The starting design was a 116-residue nanobody modelled against a translation elongation factor EFTu-like domain-containing protein from Candidatus Kerfeldbacteria, possibly a single domain of that protein. All structures and binding outcomes here came from a model's prediction of each variant's interface, and none was measured. Residues are numbered sequentially along each chain, without an antibody numbering scheme.

Target sequence: MGIQGGNLEDFRGKVIKVFNHIRCVGIEVKKGTLNKGDILMFVKDGSLSLRNPKVYKYTQRIDSIEIDHQPVDKVEKRQRCGVKINIPIPGTLPPNGAVVTRVPAG

Starting nanobody: EVQLVESGGGQVETGGSLRLSCQASGSLSRYFLMAWFRQRPGKEREFVATIYIDNGATTYGSSVKGRFTISRDNAKSTVYLQMNSLKPEDTAVYYCYANWRYGPSWGQGTQVTVSS

Co-folded model of the target and the binder:
């Protein structure tokens, strides 16, 4: 049974794979549903430096989603999908283990 | 809403210096990072420099490292690109870029022309 969907409608995902050559990441949905058009924020705290902590943060609208190379409009809990990352800065794809949350459309 | 307004472009001789400014709407603290890109004639837009707003960390493209410096002034909500030892190859339209909670935003660009 567990917690009801209303209080769990918040989306959460985790980056489980990074595809540098095609600039995509694999996301596993942990809570809620990922929908085409959602704005996702990727966050990873990877710094050990207290003087200069390094936190990866990046936000992007997701215009296409694939499961097993097939385009889909939504991804459910426990499913895994691929999404294209459009950040134009070299070496800045969301890292493995990044937490993924949905940002309300502004 | 994000507005990014670049300024400081112009013509300069080889070996000269120029400082670009990007004034961002709202406090700089609202952004995750800000960056400069450029588009040289006949080329695709390429990365120049970035600054991470929370800790001030910077990175540079290999063709500009050692000559260009990205910096910021939080009080003026402005990010700068100091360009020294300019070469004709640095001739381009320079664009300001920001990423924040709602995604990326681009400025309109400012022209830099480096003459021989």
């Amino acid at each position: 049974m567990g917690i009801q969907g209303g209080n769990l409608e918040d989306f959460r995902g985790k980056v489980i794979k990074v595809f540098n050559h095609i600039r995509c990441v694999g996301i596993e949905v942990k809570k809620g549903t990922l929908n085409k058009g959602d704005i996702l924020m990727f966050v990873k705290d990877g710094s050990l430096s207290l003087r200069n902590p390094k936190v990866y943060k990046y936000t992007q609208r997701i215009d296409s989603i694939e499961i097993d190379h097939q385009p889909v409009d939504k991804v459910e809990k426990r499913q895994r999908c691929g999404v294209k990352i459009n950040i134009p800065i070299p070496g800045t794809l969301p890292p493995n283990g990044a937490v993924v949350t949905r940002v309300p459309a502004g | 809403e994000v507005q990014l307004v670049e300024s400081g472009g112009g013509q300069v001789e080889t070996g000269g210096s120029l400082r670009l400014s990007c004034q961002a709407s709202g406090s700089l603290s609202r952004y995750f990072l800000m960056a400069w890109f450029r588009q040289r004639p006949g080329k695709e837009r390429e990365f120049v420099a970035t600054i991470y707003i929370d800790n001030g960390a910077t990175t540079y493209g290999s063709s500009v490292k050692g000559r260009f410096t990205i910096s910021r002034d939080n009080a003026k909500s402005t990010v700068y690109l100091q360009m020294n030892s300019l070469k004709p190859e640095d001739t381009a339209v320079y664009y300001c870029y920001a990423n924040w909670r709602y995604g990326p935003s681009w400025g309109q660009g400012t022209q830099v022309t480096v003459s021989s």

The binder's L33, F37, F47, T50, Y97 and W106 gathered around a nonpolar target loop formed by P88, I89 and P90. Binder F32 lay against target M41, K57 and Y58, while CDR2's N55 reached target N52 and P53. In CDR3, N99 and R101 hydrogen-bonded to target T59, and R101 and Y102 rested on target V103. Each trial was compared with the template, meaning the best design so far.

Trial 1 made W100I/Y102A in CDR3, and predicted affinity fell. Binder position 100 only grazed target T59 with either side chain, but alanine at 102 gave up the tyrosine's packing on target V103 and G106. The pose shifted, and binder N99 and R101 lost their hydrogen bonds to T59. Shrinking two aromatic residues may have left the loop poorly supported.

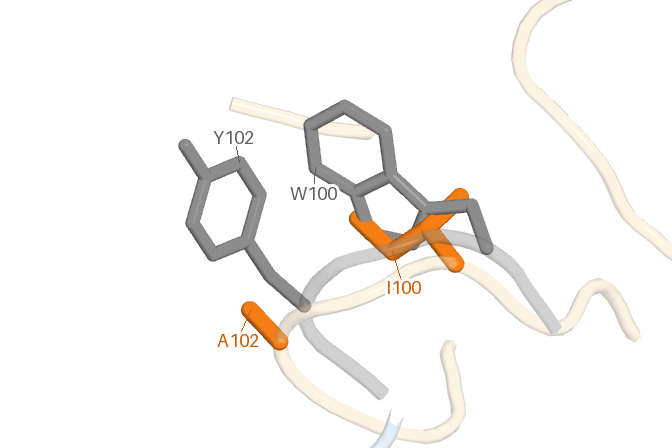
W100I/Y102A with the old binder laid onto the new pose, old side chains gray and new ones orange; target residues, blue in these close-ups, are too distant to be drawn here. Dashes in these pictures mark polar contacts in a single prediction; the description keeps to bonds found in a majority of the models.

With F32A/G103L in trial 2, predicted binding was much weaker. Binder F32 had covered target M41, K57 and Y58, and G103 had sat at the edge of target T59. The variant could not be placed with confidence. Alanine offers little packing and no side-chain hydrogen bond, and leucine restricts a backbone that glycine leaves flexible, so either change could have contributed.

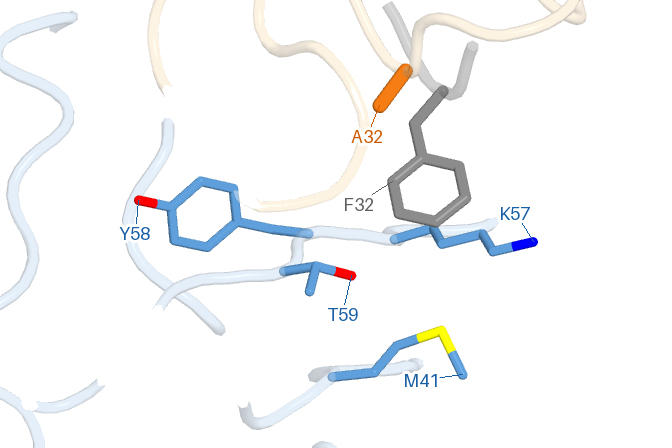
F32A beside target M41, K57, Y58 and T59.

Trial 3, L33F/A57D, ranked better. Leucine at CDR1 position 33 had reached only target I89, whereas phenylalanine also met Y58 and I87. The larger ring plausibly filled the nonpolar space between the target's strand and loop. In CDR2, A57 had made no lasting contact, and D57 just brushed target K54, whose charge it complements. Both changes entered the template, with their separate contributions unknown.

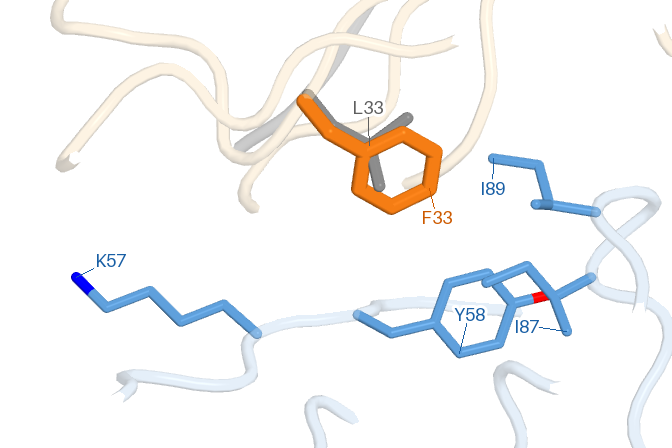
L33F with target K57, Y58, I87 and I89.

A35L/D54V, in trial 4, was computed to be strongly unfavorable. In CDR1, L35 pressed against target I89, which alanine had hardly reached. In CDR2, V54 lost the aspartate's slight contact with target V55 and K57. The added packing brought no net benefit, perhaps because leucine crowded the site or because a negative charge near the lysine was useful.

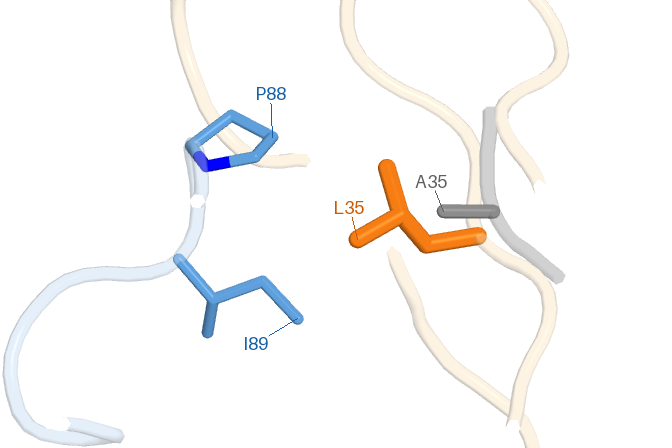
A35L next to target P88 and I89.

Predicted affinity fell steeply in trial 5, with N99V/P104L in CDR3. Binder N99 had leaned on target Y58 and hydrogen-bonded to the backbone of T59, while P104 was marginal to T59. No reliable pose emerged. Valine's side chain cannot make that bond, and removing proline may also have loosened the loop.

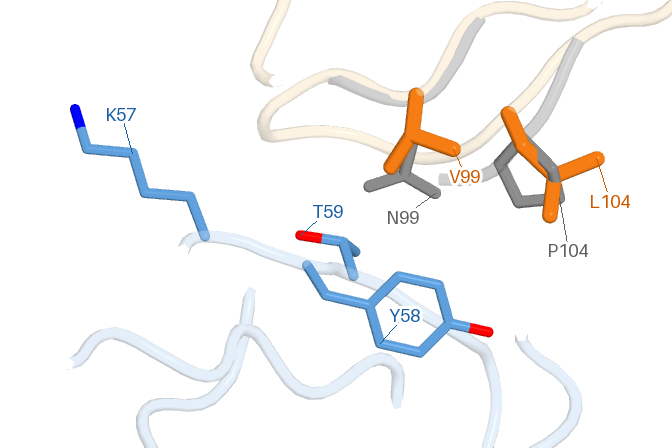
N99V/P104L laid onto the earlier design's pose, with target K57, Y58 and T59.

Trial 6 combined F32L/N99T and ranked far worse. These neighbors across CDR1 and CDR3 had both contacted target Y58, and the model found no convincing arrangement once they were replaced. Leucine kept position 32 nonpolar but changed its shape. Threonine can form hydrogen bonds, though it may be too short to reach the target's T59 backbone as asparagine did.

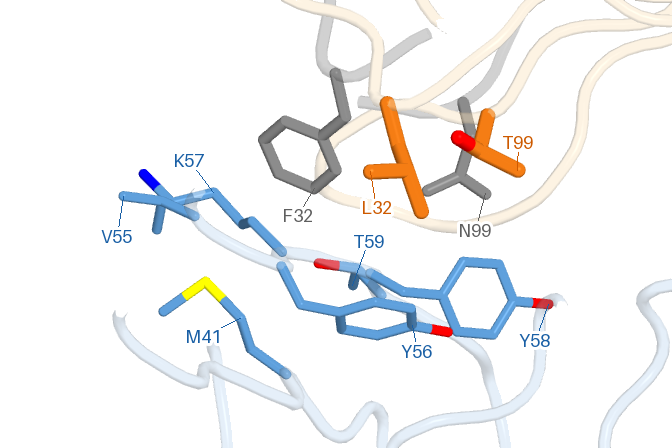
F32L/N99T with target M41 and the stretch from V55 to T59.

For D57Y/Y97F in trial 7, predicted binding was weaker. Binder Y57 gained packing and a hydrogen bond with target K54, which the aspartate had only skimmed. In CDR3, losing the hydroxyl at 97 came with a move from target P88 to I87. Binder F32 also left target Y58, and R101 lost its backbone bond to target T59. These central losses may have outweighed the gain at the rim.

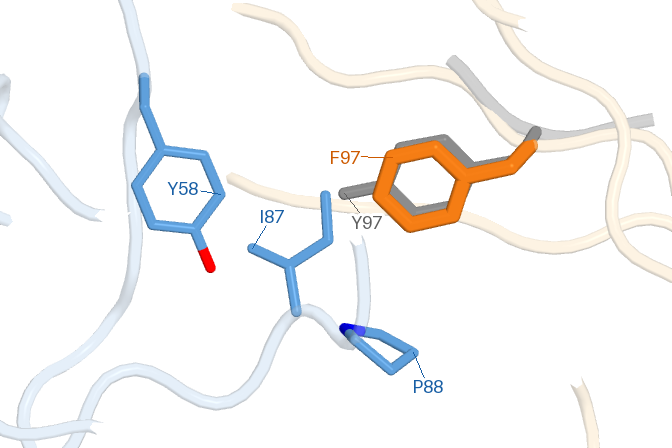
Y97F among target Y58, I87 and P88.

Trial 8 introduced F33Y/T50I, and predicted affinity dropped sharply. Binder F33 had spanned target Y58, I87 and I89, and CDR2's T50 had also touched I89. The variant's placement was uncertain. An added hydroxyl in nonpolar surroundings, or extra bulk beside the same isoleucine, could have spoiled a close fit.

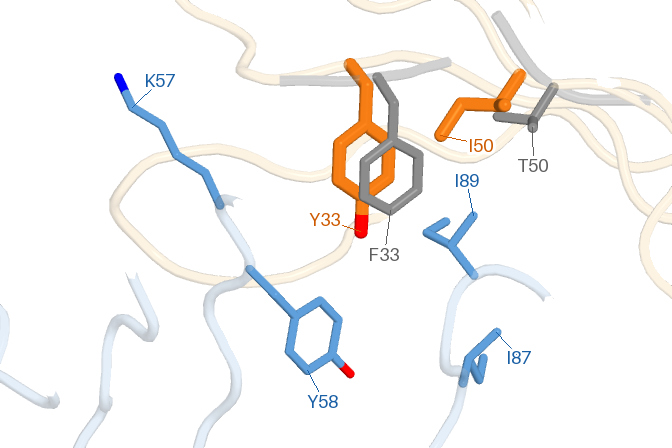
F33Y/T50I with target K57, Y58, I87 and I89.

N55D/Y97N ranked far worse in trial 9. In this template, binder N55 had only a glancing contact with target K54, while Y97 lay on target P88. There was no dependable pose to inspect. Aspartate might be expected to suit a nearby lysine, so replacing the ring against the proline with a small polar group seems the likelier cause, although it was not isolated.

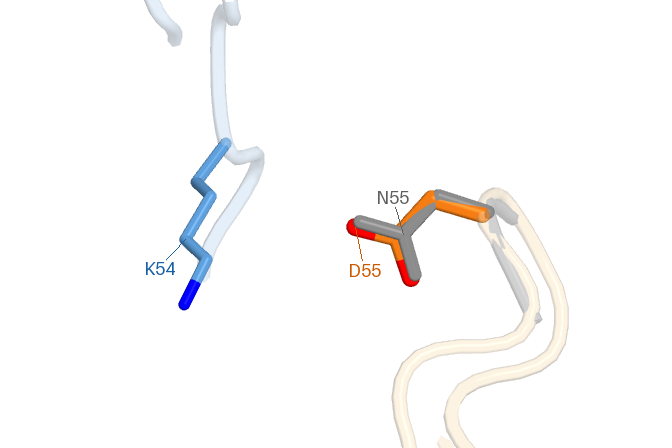
N55D laid onto the earlier design's pose, near target K54.

In trial 10, N99S/R101G was computed to be highly unfavorable. Both CDR3 residues had hydrogen-bonded to target T59, with N99 also against target Y58 and R101 against V103. The model did not settle on a binding mode. Serine has less reach than asparagine, and glycine removes side-chain packing while freeing the backbone, which together may have undone the loop's hold on the strand.

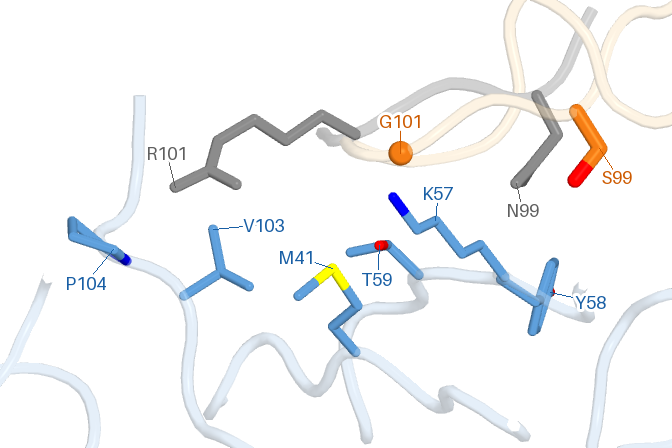
N99S/R101G with target M41, K57, Y58, T59, V103 and P104.

Trial 11 made L28I/F32N in CDR1, and predicted affinity rose. Position 28 had no consistent target contact before or after. Binder N32 gave up the phenylalanine's packing on target M41 and Y58, stayed against K57 and formed a hydrogen bond to T59. Elsewhere, binder D54 gained a salt bridge to target K57 and Y102 reached target I39, although R101 lost its backbone bond to T59.

An amide can pair with the threonine in a way that alanine and leucine cannot, which may explain the contrast with the earlier changes at 32. An indirect effect of I28 remained possible, and both changes were carried into the template.

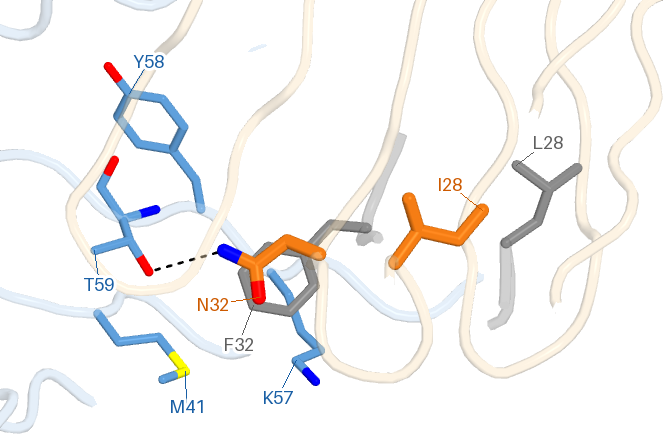
L28I/F32N with target M41, K57, Y58 and T59.

The CDR2 pair I53L/D54E ranked worse in trial 12. Binder position 53 stayed clear of the target, and E54 kept the salt bridge to target K57 while adding packing against it. The pose moved, however: binder N32 traded K57 for Y58 and switched its hydrogen bond to the T59 backbone, and binder F33 lost target Y58. Keeping the charge pair was not enough to preserve the surrounding fit.

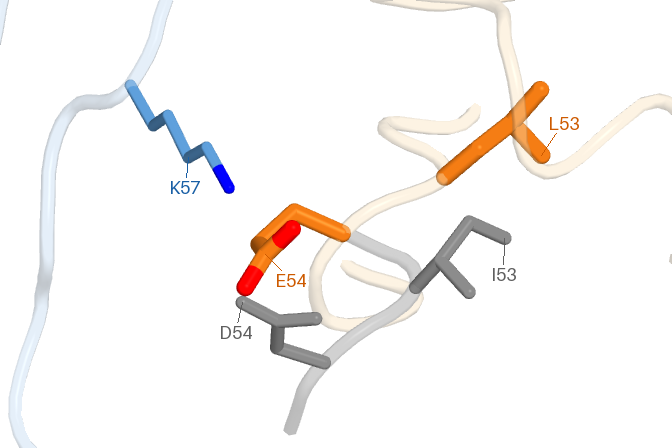
I53L/D54E near target K57.

With Y52F/Y102L in trial 13, predicted binding was far weaker. CDR2's Y52 had rested on target Y56 and K57, but F52 met T92 in a shifted pose. Binder L102 kept target I39 and exchanged V103 for R61. Binder N32 and N99 both lost their hydrogen bonds to target T59, and F33 came away from target Y58. Losing both polar links to the strand may account for the size of the drop.

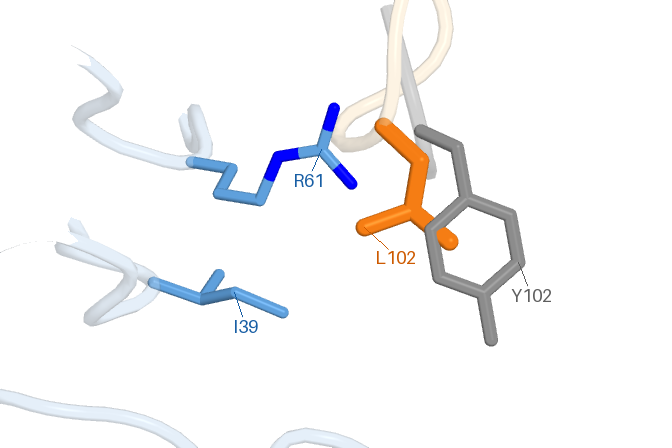
Y102L with the old binder laid onto the new pose, beside target I39 and R61.

Trial 14, F33L/R101M, was computed to be unfavorable. Returning to leucine at binder position 33 kept target I87 and I89 but surrendered Y58. Binder M101 left the arginine's place on target V103 for I39 and T59, and made a backbone-to-backbone hydrogen bond with R61. As the pose shifted, framework F37 lost target P88. The result was consistent with phenylalanine being useful at 33, though the methionine could share responsibility.

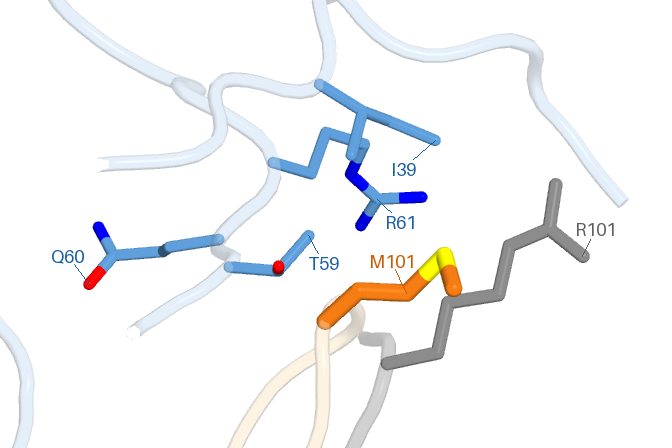
R101M with the old binder laid onto the new pose, among target I39, T59, Q60 and R61.

Y52F/D54E left predicted affinity about unchanged in trial 15, and the template was retained. Binder F52 again moved from target Y56 and K57 to T92, and E54 held the salt bridge to K57. In the altered pose, binder F33 lost target Y58, but N32 and N55 bonded to the target backbone at T59 and V55. Since these two changes were tolerated together, suspicion for trials 12 and 13 fell more on I53L and Y102L, though effects need not be additive. Contacts alone did not explain why the similar rearrangement in trial 12 fared worse.

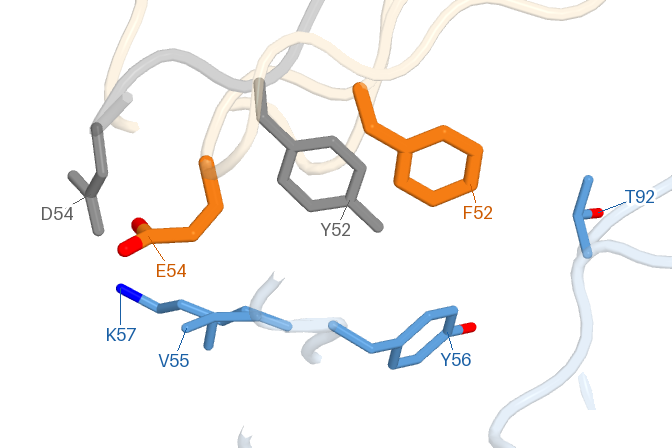
Y52F/D54E with target V55, Y56, K57 and T92.

In trial 16, F33T/Y97I ranked far worse. The two binder rings had covered target Y58, I87, P88 and I89 between them, and without them no pose could be trusted. Threonine and isoleucine are smaller and branch close to the backbone, so they probably could not supply the same broad surface against this nonpolar patch.

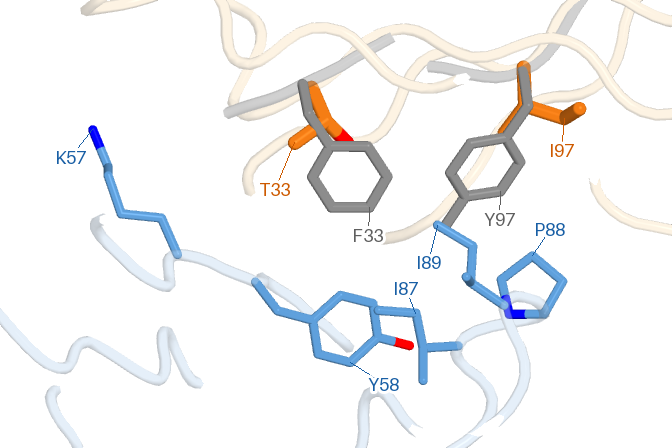
F33T/Y97I laid onto the earlier design's pose, with target K57, Y58, I87, P88 and I89.

Trial 17 made Y52V/T58D in CDR2, and predicted binding was weaker. Binder V52 lost the tyrosine's contacts with target Y56 and K57 and found no stable replacement, while binder position 58 remained off the interface. The pose shifted, taking binder N32 off target K57 and F33 off target Y58. Valine may be too short to serve where an aromatic ring could, though an indirect effect of the new charge was not excluded.

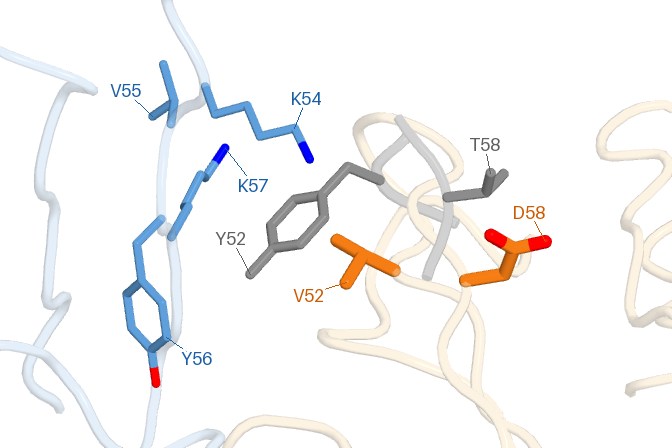
Y52V/T58D with target K54, V55, Y56 and K57.

The best design overall was the template from trial 11, carrying L28I/F32N/L33F/A57D. It ranked far better than the starting nanobody, and its predicted interface was moderately confident.

Final nanobody: EVQLVESGGGQVETGGSLRLSCQASGSISRYNFMAWFRQRPGKEREFVATIYIDNGDTTYGSSVKGRFTISRDNAKSTVYLQMNSLKPEDTAVYYCYANWRYGPSWGQGTQVTVSS

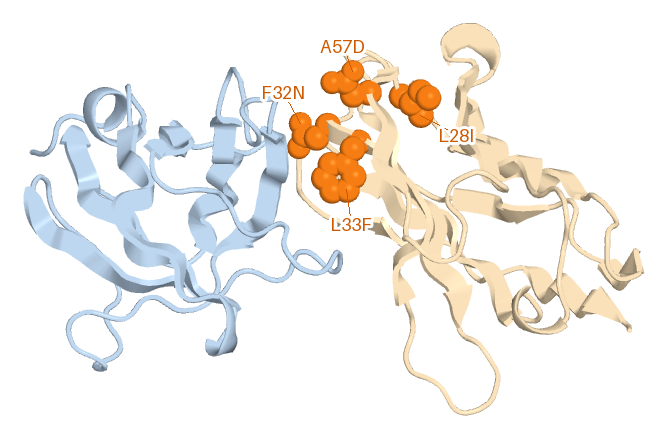
The whole final complex, with the target pale blue, the binder pale orange and the side chains that differ from the start as orange spheres.

For this target, the predictions favored a largely aromatic surface around its I87 to P90 loop. Binder F33 bridged that loop and target Y58, while Y97 and framework F37 and W106 met P88, and F47 and T50 met I89. Along the target's Y56 to T59 strand, they favored well-placed polar groups: asparagines at binder 32 and 99 for T59, and an acidic residue at 54 for K57. An aromatic ring at binder 52 was preferred, and R101 and Y102 covered the target's V103 and I39 edge.

The predictions argued against shrinking the rings at binder 33, 97 or 102, replacing N99, or adding bulk at 35 and 50 beside target I89. Extra contacts did not by themselves improve a design, particularly when hydrogen bonds to target T59 were lost. Every trial changed two residues, so these preferences for individual positions remain inferences.